# Fitting a helical minibinder to a TF-B3 domain

A surface that mixes greasy side chains with acids and bases poses a chemical problem: a binder has to cover the hydrocarbon without stranding a charge away from water. The TF-B3 domain-containing protein from Jatropha curcas presents such a surface to a 93-residue, three-helix minibinder.

The target sequence, possibly one domain of the protein: MTKLDPEIKSDSIYKLCEKPLTKTDLEHQFIVPSEFLNEPAVLNESGEFKQKITSFDQDGKEWTFRLSIRKNEIYSKPTFTPASWRPFVKYFGLRDGDGVIFYIEKDDGARKIQIRGLRKINCMLLGNRPWAEVKKVENQASTSHYKA

The starting binder: GNEELEEAQRIALAYAEEAEKALEEILKKFPGSRTGKRLLREMQRFIRRLKRLMRDRGMSIEDKKREIRRMFRELMELREEIEILRIRLRRQQ

All structures and binding changes here are computed, and none has been checked by measurement.

At the start, the binder's first and third helices cradle target Leu125 and Leu126. The far end of the third helix and its tail lie over a more polar area that includes target Glu105, Asp107 and Arg116. Each mutant is compared with the template, the best design up to that point.

## The helices and the tail

What does Ala8Arg+Glu18Asn do in the first helix? The mutant ranks far worse, and no reliable complex emerges. In the template, binder Ala8 nestles against target Leu125 and Leu126, while binder Glu18 forms a salt bridge with target Lys135. A long, charged arginine probably suits the leucines poorly, and asparagine cannot supply the bridge's negative charge. Either edit could be responsible.

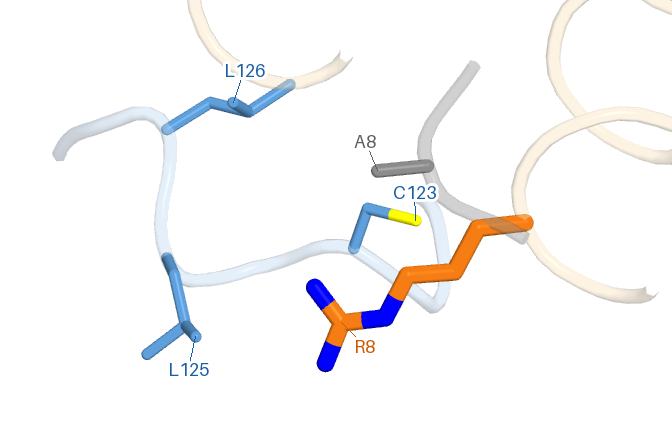
Ala8Arg beside target Cys123, Leu125 and Leu126, with the old side chain gray, the new one orange and target residues blue. Only one of the repeated predictions is pictured each time, with dashes for its possible hydrogen bonds; the text goes by what most predictions agree on, which may be fewer bonds.

How about Gly36Ala+Glu81Gln, in the second and third helices? Predicted affinity is essentially unchanged, so the template stays. Neither position holds a lasting contact with the target before or after. Binder Ala14 and Tyr15 lose touch with target Tyr146, apparently at little cost.

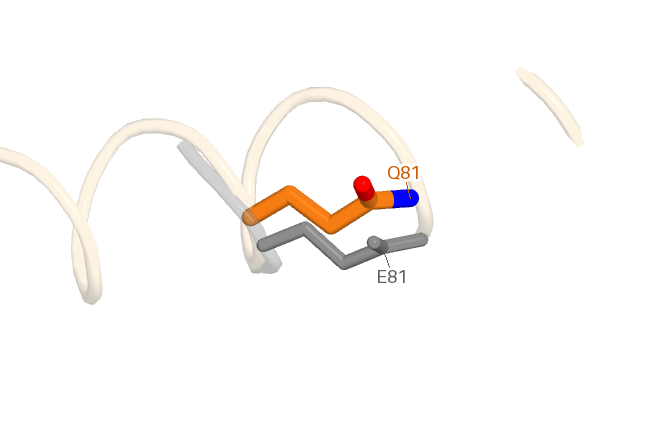
Glu81Gln, with no target residue near enough to draw.

What happens with Arg91Tyr in the tail? This mutant ranks better and becomes the template. Binder Arg91 had a salt bridge with target Glu105, lay against Asp107, and hydrogen-bonded to Ser12 and the Lys106 backbone. Tyrosine makes no persistent contact at all.

The gain seems to arise elsewhere. The binder loop between the first two helices now engages the target, with Phe30 and Gly32 meeting target Glu7 and Ser33 bonding to target Asp5. Binder Arg90 also leaves the like-charged target Arg116 and pairs with Glu105 and Asp107, while the Tyr146 contacts disappear.

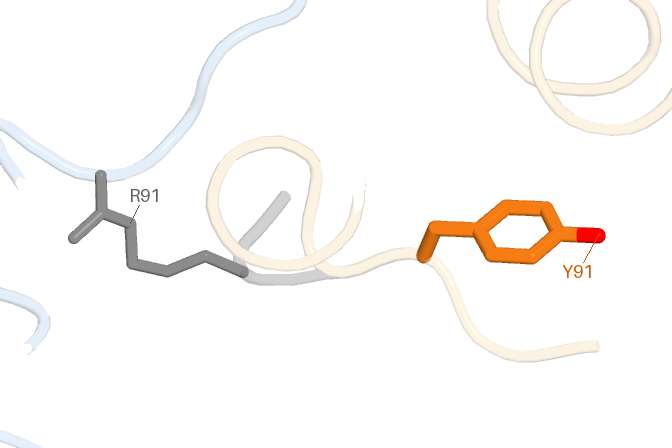
Arg91Tyr, with the old binder overlaid on the new pose and no target residue near enough to draw.

Does Gly36Ala+Arg73Pro make a difference? It ranks about level with the template and is not kept. Binder residue 36 only grazes target Asp5 as either glycine or alanine, and residue 73 has no regular partner in either form. Proline usually strains a helix, so the tolerance is surprising, and the contacts do not explain it.

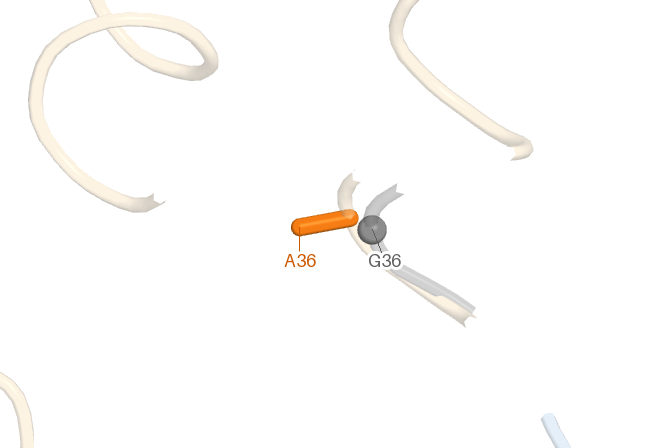
Gly36Ala, with no target residue within drawing range.

What follows from Phe72Arg+Arg88Glu in the third helix? Predicted affinity decreases sharply, and the binder cannot be placed with confidence. Binder Phe72 had rested among target Ile121, Leu126 and Pro130. Binder Arg88 had lain along target Ile8 and Ile13, hydrogen-bonding to the backbone from Lys9 to Asp11. One edit puts a charge into a greasy patch, and the other removes a side chain rich in hydrogen-bond donors. Both look costly, but their effects cannot be separated.

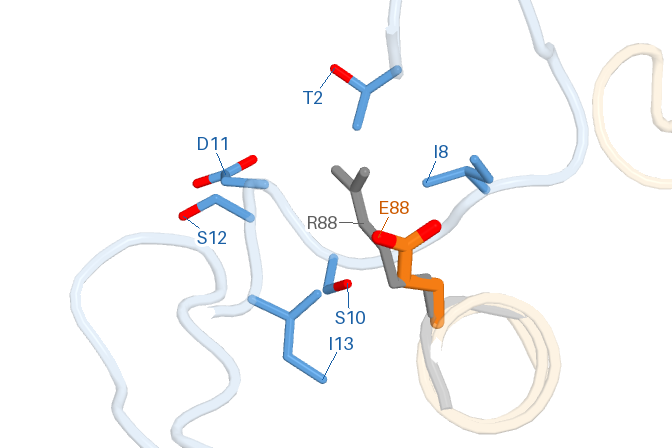
Arg88Glu overlaid on the earlier design's pose, among target Ile8, Ser10, Asp11, Ser12 and Ile13.

How does Ile11Leu+Glu18Asn fare, back in the first helix? It ranks much worse, without a dependable binding geometry. Binder Ile11 had fitted against target Cys123 and Leu126, and leucine offers the same bulk with different branching. Glu18Asn again removes the charge facing target Lys135. Appearing in both poor mutants makes that edit a suspect, though it is never tested alone.

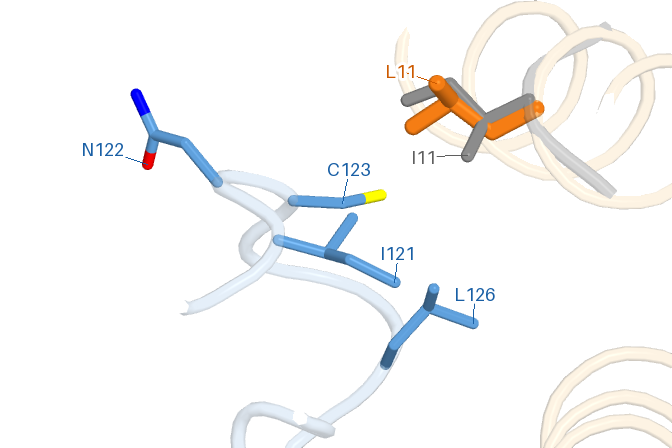
Ile11Leu near target Ile121, Asn122, Cys123 and Leu126.

## The binder's C-terminal end

What is the effect of Arg90Phe? Predicted affinity decreases steeply, and the model finds no convincing complex. Binder Arg90 had formed salt bridges with target Glu105 and Asp107, despite the nearby positive charge of Lys112. A phenyl ring offers those acids neither a countercharge nor a hydrogen bond, which probably accounts for the loss.

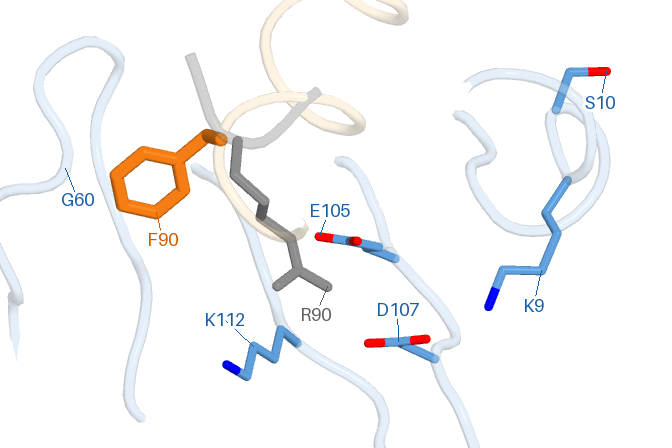
Arg90Phe with target Lys9, Glu105, Asp107 and Lys112 among its neighbors.

And Gln93Asn, at the tip of the chain? The mutant ranks worse. Binder Gln93 only brushed target Asp59, and the shorter asparagine has no stable partner. The binder also shifts, and its Phe30, Gly32 and Ser33 let go of target Glu7 and Asp5. That distant loss may be the real cost, although the contacts do not show why so small an edit causes it.

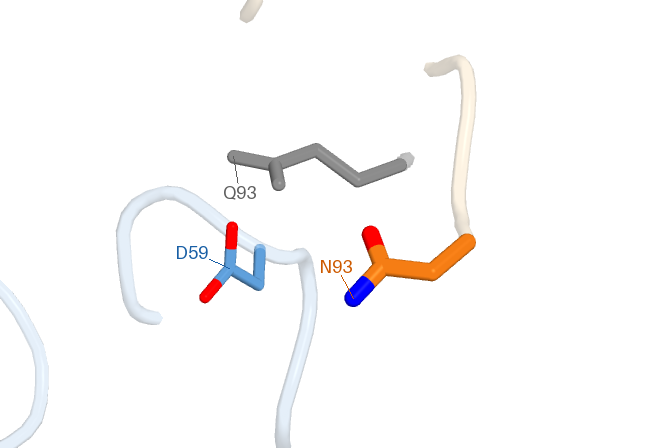
Gln93Asn near target Asp59, with the old binder overlaid on the new pose.

Where does Glu83Met+Arg86Lys lead, late in the third helix? Predicted affinity increases, and both edits join the template. Binder Glu83 had a salt bridge with target Arg116 but sat close to the like-charged Glu133. Methionine still lies against Arg116 and carries no charge to repel the acid. Binder Lys86 forms a salt bridge with Glu133, where Arg86 had no consistent partner, and binder Arg34 gains a hydrogen bond to the target Leu4 backbone. Together the edits seem to turn a repulsion into an attraction, though neither can take the credit alone.

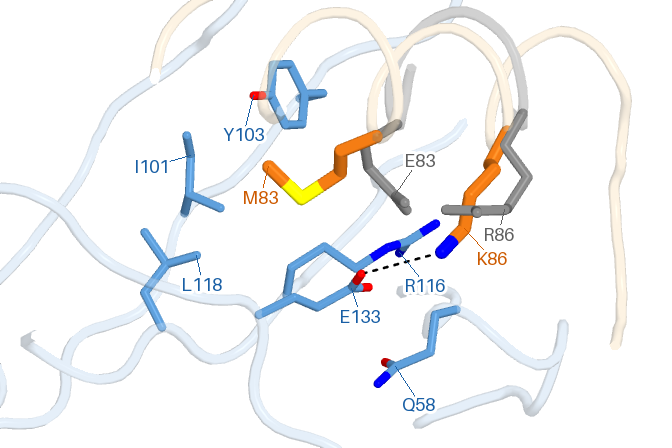
Glu83Met+Arg86Lys near target Tyr103, Arg116, Leu118 and Glu133.

## The first helix, its loop and the middle of the third

What comes of Glu18Asp+Phe30Trp? It ranks far below the template, a much worse result. Binder Asp18 keeps the salt bridge to target Lys135, but Trp30 loses the contact that phenylalanine made with target Glu7. The binder moves, and its Gly32 and Ser33 lose their hydrogen bonds too. New tail contacts with target Gln58, Asp107 and Lys112 evidently do not compensate. The larger ring may disturb the loop, though the shorter acid could also pull the binder out of position.

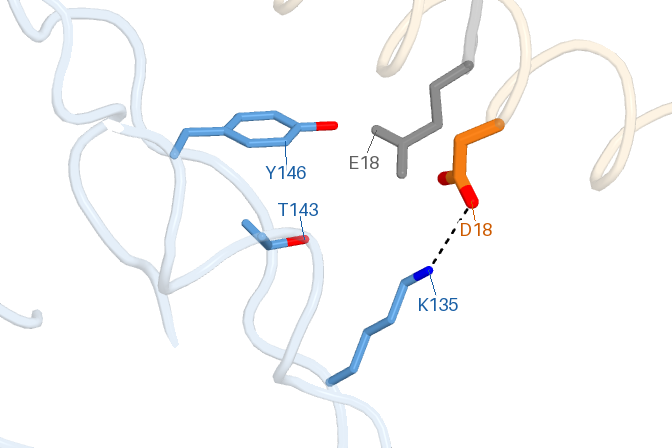
Glu18Asp with target Lys135, Thr143 and Tyr146.

How does the binder respond to Asn2Asp+Met76Gln? This mutant ranks better and takes over as the template. Binder residue 2 stays clear of the target in both forms. Binder Met76 had leaned on target Ile121 and Pro130, whereas Gln76 hydrogen-bonds to the Trp131 backbone. Binder Arg79 now bonds to that backbone too, and Arg69 reaches target Gly127. An exposed backbone at the rim of a greasy patch plausibly suits an amide, but a contribution from Asp2 cannot be excluded.

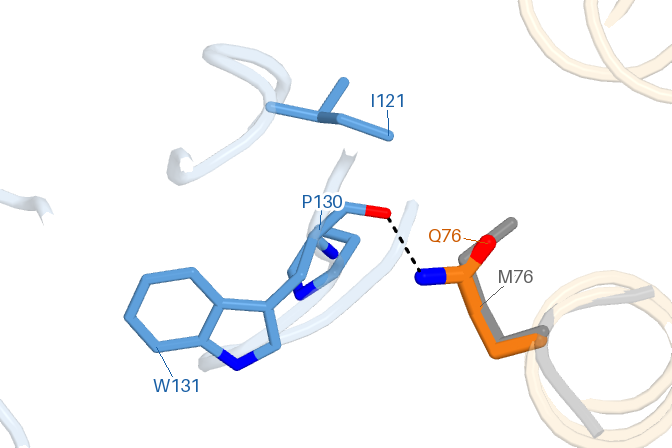
Met76Gln beside target Ile121, Pro130 and Trp131.

## The tail and the loop

What does Arg90Gln+Tyr91Arg achieve by moving the arginine one place along? Predicted affinity decreases greatly. Binder Gln90 trades the salt bridges with target Glu105 and Asp107 for a hydrogen bond to the Asp57 backbone. Binder Arg91 takes over Glu105, where tyrosine had only skimmed target Gln58. Meanwhile the binder loop releases target Asp5 and Glu7, so the arginine's position appears to matter as well as its charge.

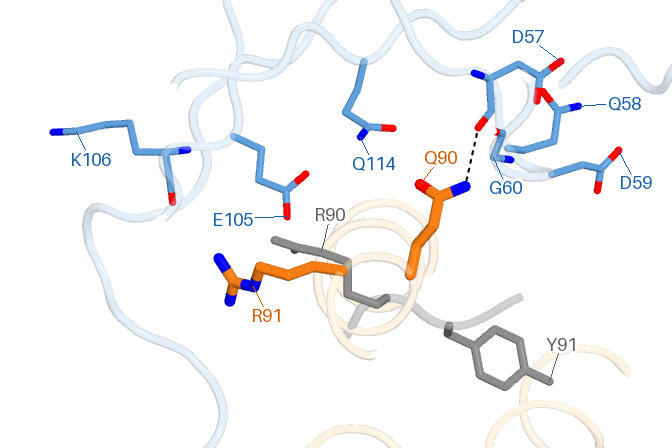
Arg90Gln+Tyr91Arg near target Asp57, Gln58, Asp59, Glu105 and Lys106.

What about Tyr91Arg alone? It ranks far worse. Unlike the nearly idle tyrosine, binder Arg91 bridges to target Glu105, touches Asp107 and bonds to the Lys106 backbone. Yet binder Phe30, Gly32 and Ser33 again lose their hold on target Glu7 and Asp5. This mirrors Arg91Tyr and suggests that an arginine here draws the binder into an arrangement that sacrifices the loop's grip.

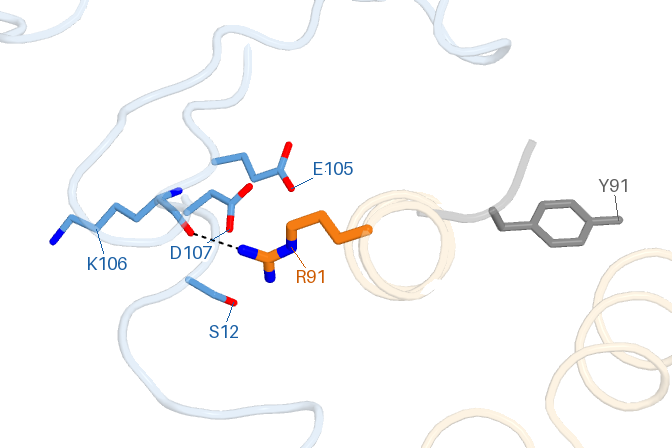
Tyr91Arg near target Ser12, Glu105, Lys106 and Asp107, with the old binder overlaid on the new pose.

How does Ser33Asp+Tyr91Arg compare with the template? Predicted affinity decreases. Binder Arg91 again pairs with target Glu105, and the binder shifts, bringing its Arg90 to target Gln58 and Asp59. Binder Asp33 loses serine's contacts with target Asp5 and Glu7, and its loop neighbors detach as well. An acid should be unwelcome beside two other acids, but the drop is milder than with Tyr91Arg alone, so no separate penalty can be assigned to it.

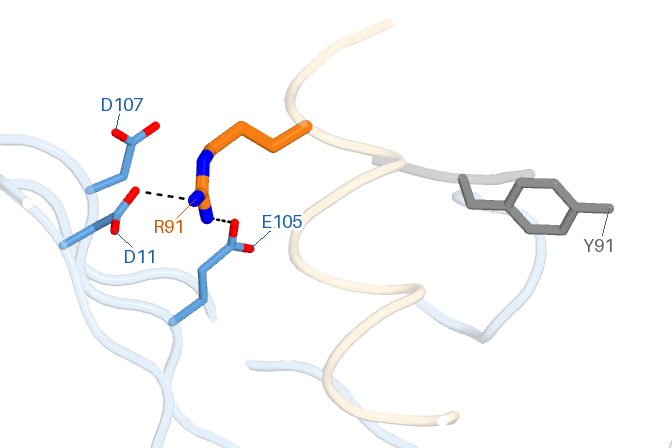
Tyr91Arg near target Asp11, Glu105 and Asp107, with the old binder overlaid on the new pose.

What does Ser33Asn do by itself? The mutant ranks worse. Binder Ser33 had hydrogen-bonded to target Asp5 and sat against Glu7, while asparagine makes only glancing contact with them and with Ile8. Binder Gly32 and Thr35 also lose hydrogen bonds to those acids. The loop probably needs a compact hydroxyl here to bring its backbone close enough.

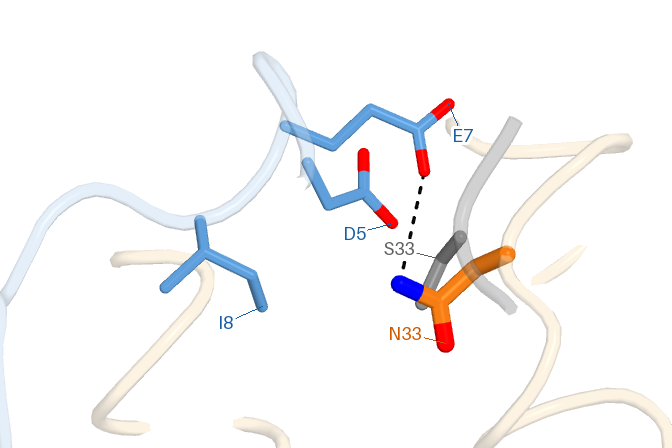
Ser33Asn beside target Asp5, Glu7 and Ile8.

Does Lys28Arg, near the end of the first helix, change anything? Predicted affinity holds about steady, and the template stays. Neither side chain settles on the target, and the charge is conserved. Binder Arg69 slips off target Gly127 with no evident penalty.

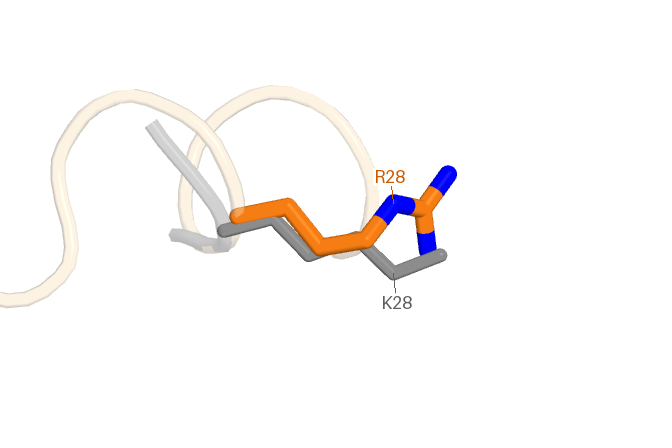
Lys28Arg, with no target residue close enough to show.

## What this target wants

The best design carries Asn2Asp+Met76Gln+Glu83Met+Arg86Lys+Arg91Tyr. It ranks far better than the starting binder, and its interface is predicted with confidence.

Its sequence: GDEELEEAQRIALAYAEEAEKALEEILKKFPGSRTGKRLLREMQRFIRRLKRLMRDRGMSIEDKKREIRRMFRELQELREEIMILKIRLRYQQ

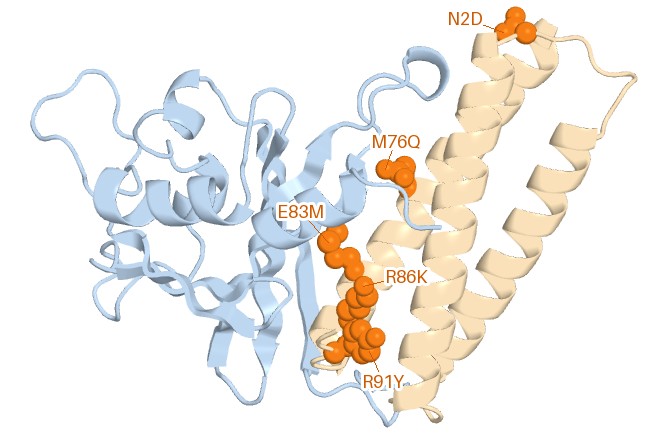
The final complex, with the target pale blue, the binder pale orange and the side chains that differ from the start as orange spheres.

The predictions favor a hydrophobic face over target Ile121, Cys123, Leu125, Leu126 and Pro130, built from a small binder Ala8 and the larger Ile11, Tyr15, Ile68 and Phe72. At its rim, binder Gln76 and Arg79 supply hydrogen bonds to the target Trp131 backbone.

Further along, they favor nonpolar binder Met83, Ile84 and Ile87 around target Tyr103, with binder Glu80 facing Lys15. Binder Arg88 offers donors to the backbone around target Ser10, and Arg90 supplies the positive charge for Glu105 and Asp107. Lys86 and an acid at binder position 18 are reasonable to keep, although neither salt bridge persists in the final model.

The most recurrent theme is the binder segment from Phe30 to Thr35, which grips target Asp5 and Glu7 through backbone and small hydroxyl side chains. The predictions argue against enlarging Ser33, removing the charge at 90, shortening Gln93 or placing arginine at 91, and, less certainly, against charges in the greasy patch. A new salt bridge is a poor bargain here if the loop comes loose in exchange.